# Exploring a minibinder for fumarylpyruvate hydrolase

This site on fumarylpyruvate hydrolase mixes strand backbone, hydrophobic side chains and charged residues. A binder must cover the greasy parts without leaving buried polar groups short of partners. Ours is a 64-residue minibinder with one strand and two helices.

Target sequence: MGRPVDKSVEQAFYFTKSPQTLVESGATVAYPPRTSNYHYEMELVLAIGKPGFRVSEDQAHELIYGYAAGLDMTRRDLQLVARDKGRPWDTGKDIEEGSVCSEIVPMQGVVVEQGAIALEVNGQTKQSSNVDKLIWNVREIIADLSTYYHLQPGDLIYTGTPEGVGAVVAGDKIIGRVEGIAEISLTVGPAE

Starting binder: FASANGDGGGIMLMRFPEEARPLVAAVADLLRRIETAGSEEAARLEAEIQRLNRDFYRAVISRR

Modelled complex:
């Protein structure tokens, strides 16, 4: 009996960040308040272009508008405390100017399945992996997420970050890349 | 992705107010038109796509 690969092992999970946290690539942002452990997370960003609810994996490509590079900046100390206590992650994740996004590249209906994904801080490589190592690929994410929400045009999905997350300090410059998609950068300024 | 901090499997959904949707629809329409356009029209449509993509970026992503 040929069964599909069992995806019931729960290594992927969802959270939200407010669109007010968005900041464009190339920005300088203040080191955020109430943390001593401010982390980068390099991610492929998927942009939804058509509505969909309970869509199949085979149909998932129909919802795709395009892609970007993104940084899911995190107050790691706050996020880890919340995780350890089973609490919401909002103060760890929902950081003002902490959702960095490159220009969105229209790639309507195109499923990105592979490509180098990497990040440097001050010229030193910190993350280096491939999109083909996503726990849930783009089709799987769209199909599953669409069972929780009526996905709508303009929705952005940051699809996860590879190993190598770590801290930055004021003065650091972050440069990330997703092959075939975009480069992204952020400069961390002084704390307010 | 798998990571020691558990963030590698964290998938973030960001949802926007209704005003972002018409911009995305407009870009999608222009892309369809490029498929049948001549070279001069394709160049003009590509320039308009870049402009609309920047407007979407500013309206819903950038806060300058």
């Amino acid at each position: 009996m040929g069964r599909p690969v069992d995806k019931s092992v729960e290594q992927a999970f969802y959270f939200t960040k407010s669109p007010q946290t968005l900041v464009e690539s190339g920005a300088t942002v203040a080191y955020p308040p109430r943390t001593s452990n401010y982390h980068y997370e390099m991610e492929l960003v998927l942009a939804i272009g058509k509505p969909g609810f309970r869509v199949s994996e085979d149909q998932a490509h129909e919802l795709i508008y395009g892609y970007a590079a993104g940084l899911d900046m995190t107050r790691r100390d706050l996020q880890l405390v919340a995780r350890d206590k089973g609490r919401p992650w909002d103060t760890g994740k929902d950081i003002e100017e902490g959702s960095v996004c490159s220009e969105i590249v229209p790639m309507q209906g195109v499923v990105v399945e592979q490509g180098a994904i990497a990040l440097e801080v001050n010229g030193q490589t910190k993350q280096s992996s491939n999109v083909d190592k996503l726990i849930w690929n783009v089709r799987e994410i769209i199909a599953d997420l669409s069972t929780y929400y009526h996905l709508q045009p303009g929705d952005l999905i940051y699809t996860g970050t590879p190993e190598g997350v770590g801290a930055v300090v004021a003065g650091d410059k972050i440069i990330g890349r997703v092959e075939g998609i975009a480069e992204i950068s952020l400069t961390v300024g002084p704390a307010e | 992705f798998a990571s020691a901090n558990g963030d590698g499997g964290g998938i973030m959904l960001m949802r926007f107010p209704e005003e972002a949707r018409p911009l995305v629809a407009a870009v999608a329409d222009l892309l369809r038109r490029i498929e049948t356009a001549g070279s001069e029209e394709a160049a003009r449509l590509e320039a308009e796509i870049q402009r609309l993509n920047r407007d979407f970026y500013r309206a819903v992503i950038s806060r300058r």

Every structure and every effect on binding here is computed, and none is measured.

## 1. Y57F/V60P

Binder Y57 lies against target E24, C101, S102 and E103, while binder V60 grazes target P19 and L22. Might Y57F/V60P make a weaker binder?

Not weaker, just equivalent in the prediction. F57 meets target L22, E24 and C101, and P60 has no lasting contact. The hydroxyl seems dispensable in this pose, and the starting design remains the running best.

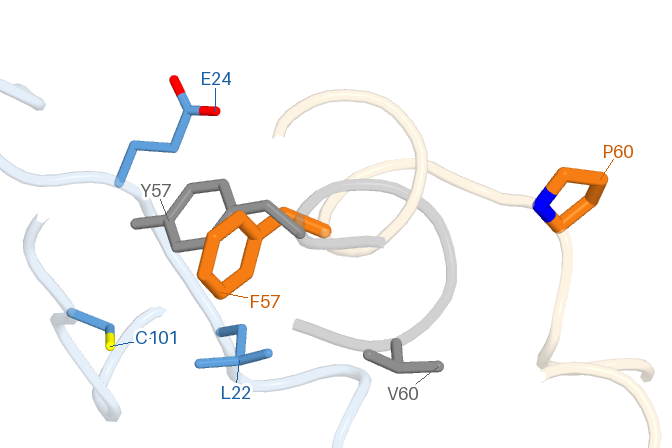
Y57F/V60P near target L22, E24 and C101, with old side chains gray, new ones orange and target residues blue. Each close-up shows one of several predicted models, with close polar atoms joined by dashes; the text counts only contacts that most of the models share.

## 2. A4P

Binder A4, in the opening loop, has no steady hold on the target. Does the binder bind better with A4P?

Yes, it is predicted to bind far better, and becomes the running best. P4 makes no steady contact either, but the pose shifts, bringing binder L23 against target P153 and binder V24 against target Q152. Proline restricts the backbone, so it may help by stiffening the loop, though the contacts cannot establish that.

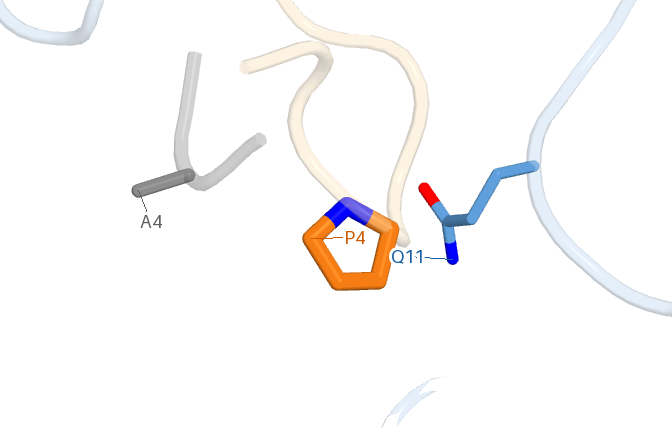
A4P, with the old binder overlaid on the new pose, near target Q11.

## 3. D7E/N53I

Binder D7 makes a backbone hydrogen bond to target R76. Binder N53, on the second helix, touches target G49 and Y65 and hydrogen-bonds to the G49 backbone. Would D7E/N53I be a gain or a loss?

A predicted gain, and both mutations are carried forward. E7 rests against target R76, while I53 covers target G49 and Y65 without the hydrogen bond. A hydrocarbon may suit that aromatic surface better than an amide, but this variant alone cannot separate the mutations.

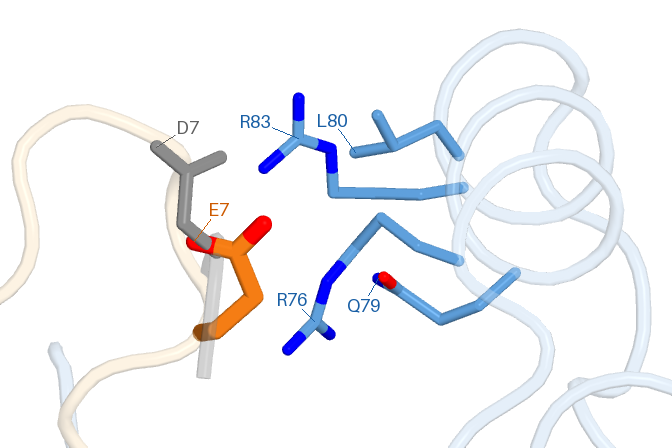
D7E beside target R76, Q79, L80 and R83.

## 4. E7F/E46D

Binder E7 touches target R76, and binder E46 forms a salt bridge with target K50 and a hydrogen bond with target Q108. If E7F/E46D were built, would it beat the running best?

Probably not; they are predicted to be even. F7 only brushes target T161, and the shorter D46 scarcely reaches target K50. The lost polar contacts may be worth little because water competes for them.

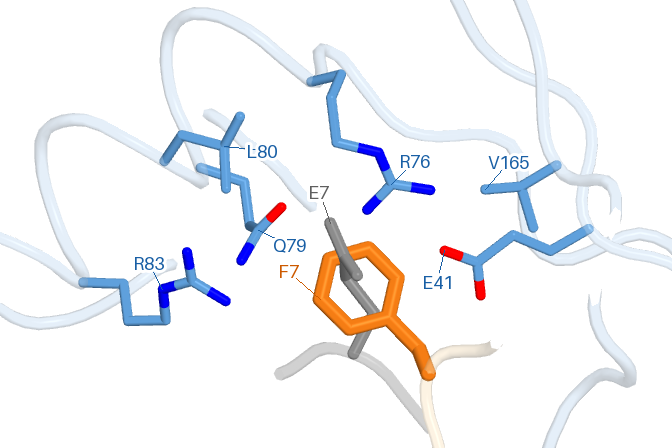
E7F with target R76, Q79, L80 and R83.

## 5. F1Q/G9W

Binder F1 nestles among target I117, K133, L134 and G160 to P162, and binder G9 pairs its backbone with target F13. What does F1Q/G9W mean for binding?

Predicted binding is unaltered. Q1 just grazes target E163, while W9 keeps the pairing and covers target L134, I135, G160 and T161. One ring may be replacing another on this patch, or the patch may contribute little.

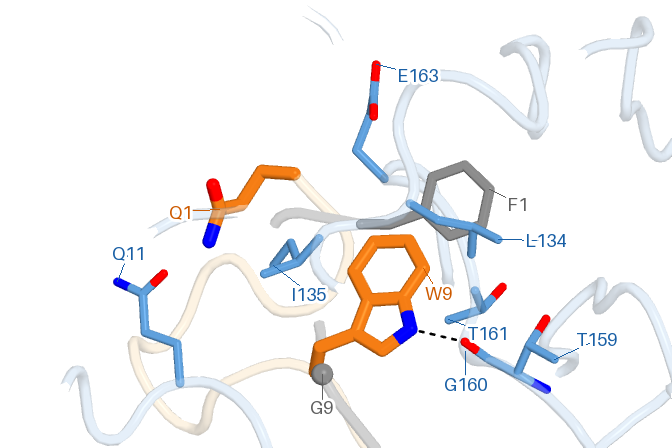
F1Q/G9W near target L134, I135, G160, T161 and E163.

## 6. F1L

In the running best, binder F1 still occupies the patch around target L134 and P162. In what direction, if any, would F1L move binding?

Predicted binding stays put. L1 finds no stable contact, while binder N5 gains hydrogen bonds to the backbone of target I135 and W136. The ring appears dispensable, perhaps because the loop can settle elsewhere.

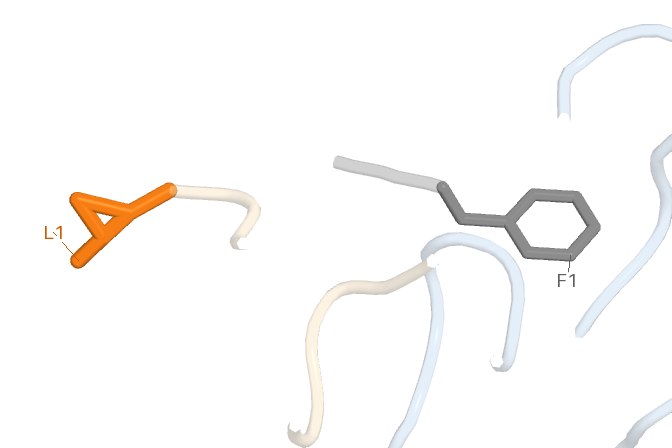
F1L, with no target residue close enough to be drawn.

## 7. L13Y/F16P

Binder L13, on the strand, touches target L145, Y149 and D155, and binder F16 lies against target P19, L22 and L156. Could L13Y/F16P weaken binding?

Yes, the prediction is a weaker binder, so it is set aside. Y13 keeps the strand pairing and hydrogen-bonds to target D155, but binder R15 loses its salt bridge there. P16 touches target G154 and D155 instead of the hydrophobic patch. Either the disturbed charge pair or the missing ring could be responsible.

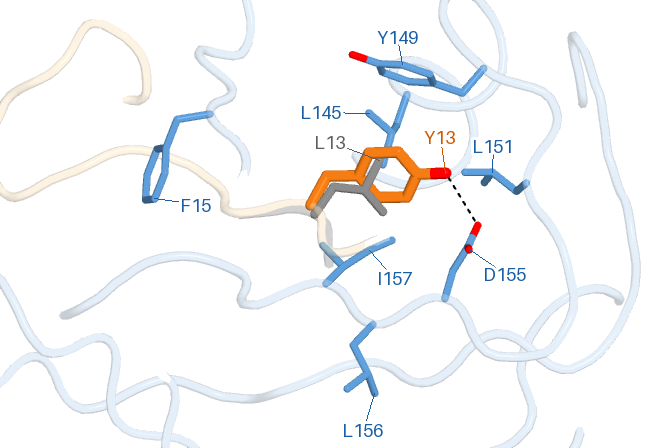
L13Y among target F15, L145, Y149, L151 and D155.

## 8. I11A

Binder I11 pairs its backbone with target F13 and F15 and touches target Y14 and I141. Does I11A improve binding?

No, the computed result is about the same. A11 keeps the same partners, suggesting that backbone matters more here than side-chain bulk.

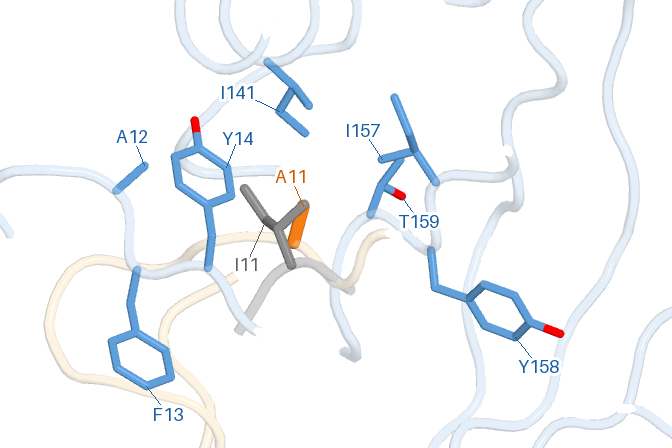
I11A beside target F13, Y14 and I141.

## 9. M12F

Binder M12 touches target F15, T16, K17 and Y158, and pairs its backbone with that tyrosine. Is M12F a gain or a loss?

Neither, as modelled. F12 keeps the pairing and trades target T16 for D72. There seems to be room for a ring, but no reward for one.

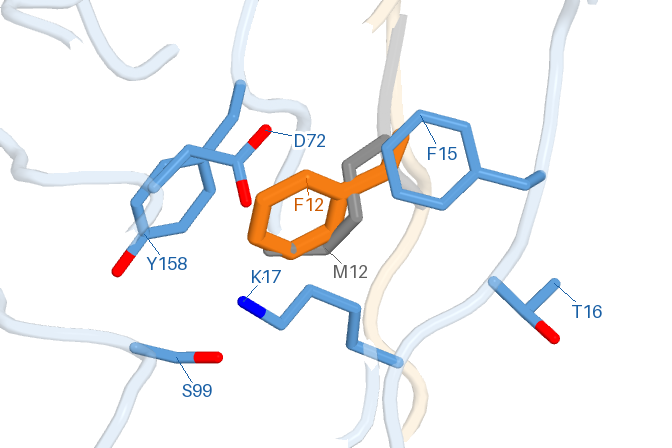
M12F among target F15, K17, D72 and Y158.

## 10. F56L

Binder F56, on the second helix, rests on target G154. Would an F56L variant outdo the running best?

Probably not; it is predicted to fall short. L56 touches target P153 and G154, but binder F16 loses hold of target P19, L22 and L156. The ring at 56 may therefore help keep F16 in place.

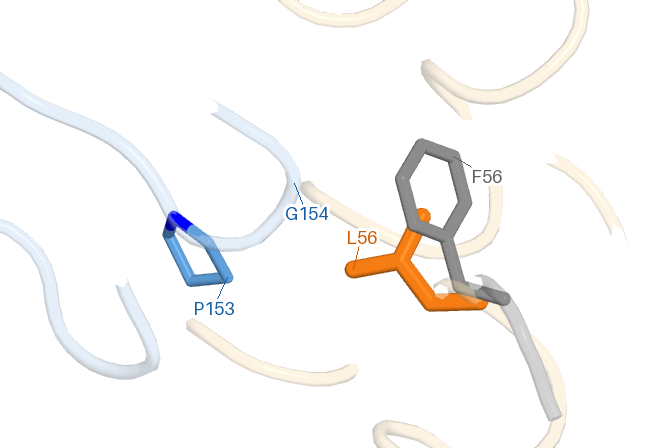
F56L beside target P153 and G154.

## 11. E7D

Binder E7 lies against target R76. What follows from E7D, which restores the original residue?

Binding is expected to be unchanged. D7 regains its backbone hydrogen bond to target R76 and touches target V165. Since undoing D7E costs nothing apparent, N53I probably supplied the gain in variant 3.

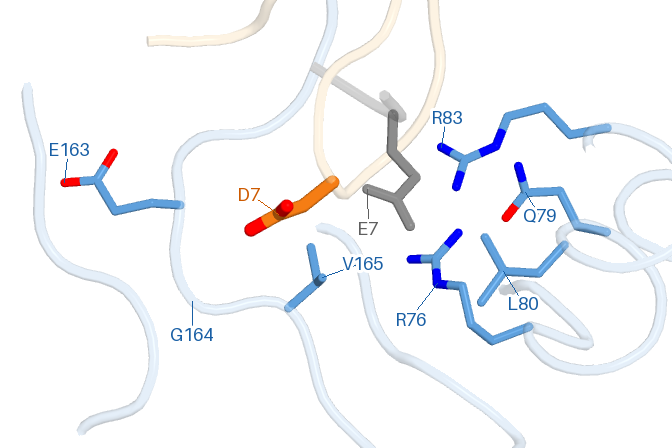
E7D near target R76, Q79, L80 and V165.

## 12. M12H/Y57F

Binder M12 contacts target F15 to K17 and Y158. Binder Y57 now sits among target A47, Y65, I104, G154 and L156, hydrogen-bonding to the backbone of target I48, G154 and D155. Which way would M12H/Y57F move binding?

Neither way, in the prediction. H12 sits much as F12 did, and F57 keeps the ring contacts without the hydrogen bonds. Burying the hydroxyl may cost about as much as those bonds repay.

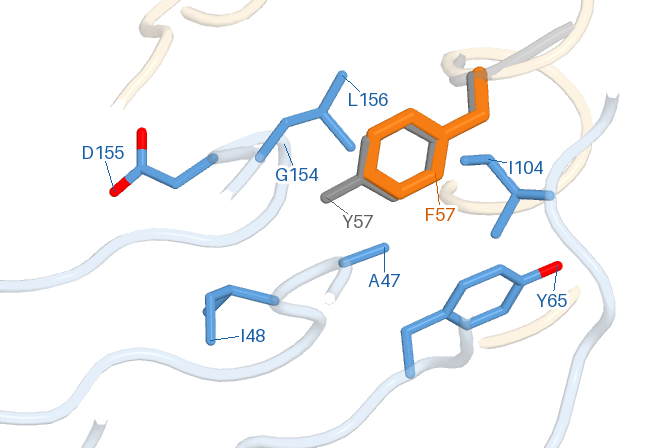
Y57F among target A47, Y65, I104, G154 and L156.

## 13. E7Q/I49N

Binder E7 touches target R76, while binder I49 has no lasting target contact. Would E7Q/I49N loosen the binder's hold?

No, the modelled binding is equivalent. Q7 skims target R76, L80 and V165, N49 finds no steady partner, and binder E46 loses its links to target K50 and Q108. Again, the charges at 7 and 46 seem to add little.

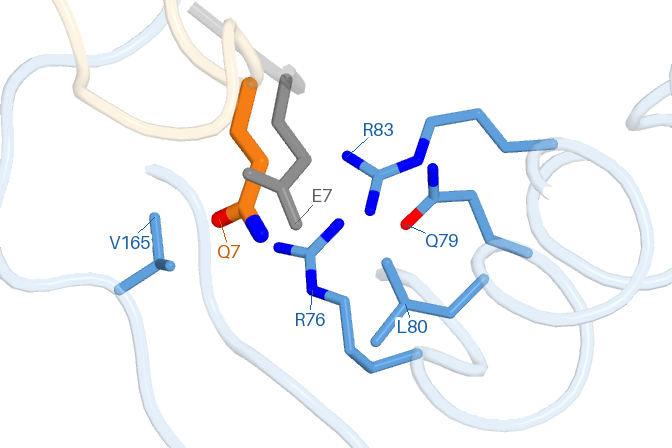
E7Q near target R76, L80 and V165.

## 14. Q50V/I53V

Binder Q50 touches target Y65 and hydrogen-bonds to target Q108, and binder I53 covers target G49 and Y65. Is binding better with Q50V/I53V?

No, it is predicted to be about the same. V50 touches target Q108 without the hydrogen bond, and V53 keeps the isoleucine's partners. A smaller hydrophobic side chain appears sufficient at 53.

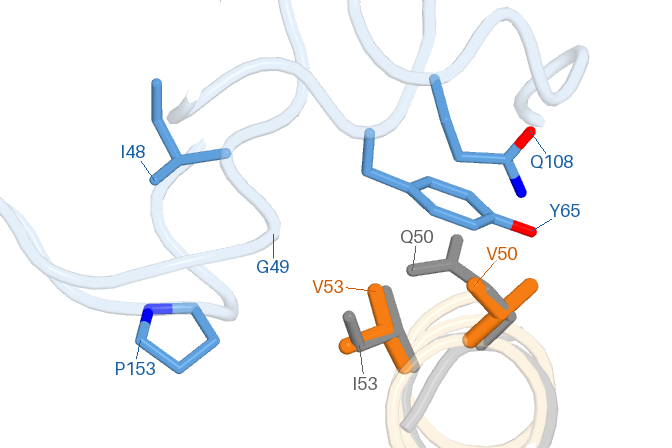
Q50V/I53V near target G49, Y65 and Q108.

## 15. F1M/I53L

Binder F1 lies by target L134 and P162, and binder I53 by target G49 and Y65. Does F1M/I53L bring a gain or a loss?

Neither is predicted. M1 only brushes target E163, while L53 keeps target G49 and Y65. Nonpolar character seems to count for more at 53 than exact shape.

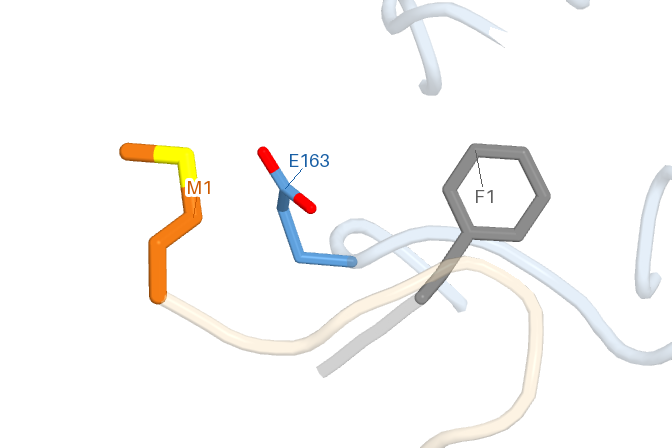
F1M near target E163.

## The best design

The best design is variant 3, carrying A4P, D7E and N53I. It is predicted to bind far better than the start, with a confidently modelled interface.

Final binder: FASPNGEGGGIMLMRFPEEARPLVAAVADLLRRIETAGSEEAARLEAEIQRLIRDFYRAVISRR

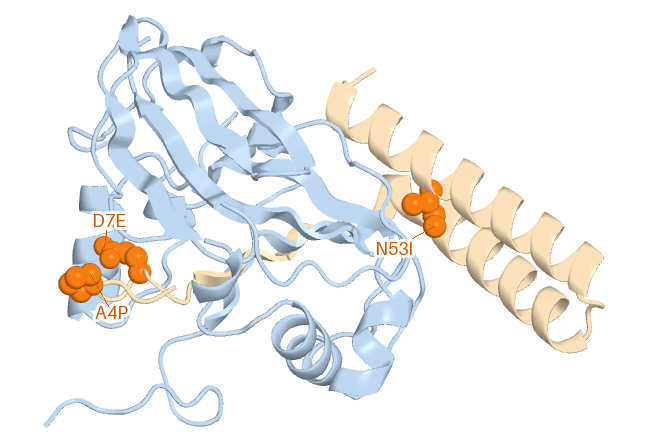
The whole final complex, with the target pale blue, the binder pale orange and the changed side chains as orange spheres.

## What this target wants

The predictions favor a binder strand, around positions 11 to 14, that pairs its backbone with target F13, F15, L156 and Y158. Binder 11 tolerates alanine, and binder 12 accepts a ring. Just beyond, they favor keeping binder F16 against target P19, L22 and L156, and binder R15 paired with target D155, though neither was tested alone.

On the binder's second helix, they favor an aliphatic side chain at 53 over target G49 and Y65, and phenylalanine at 56. Tyrosine and phenylalanine both serve at 57. Proline at binder 4 brings the largest predicted gain despite having no steady target contact, while binder positions 1, 7, 46 and 50 look permissive.

The changes to avoid are F56L and the L13Y/F16P pair. Both are predicted to weaken binding, and both cost binder position 16 its contact with the hydrophobic patch around target L22.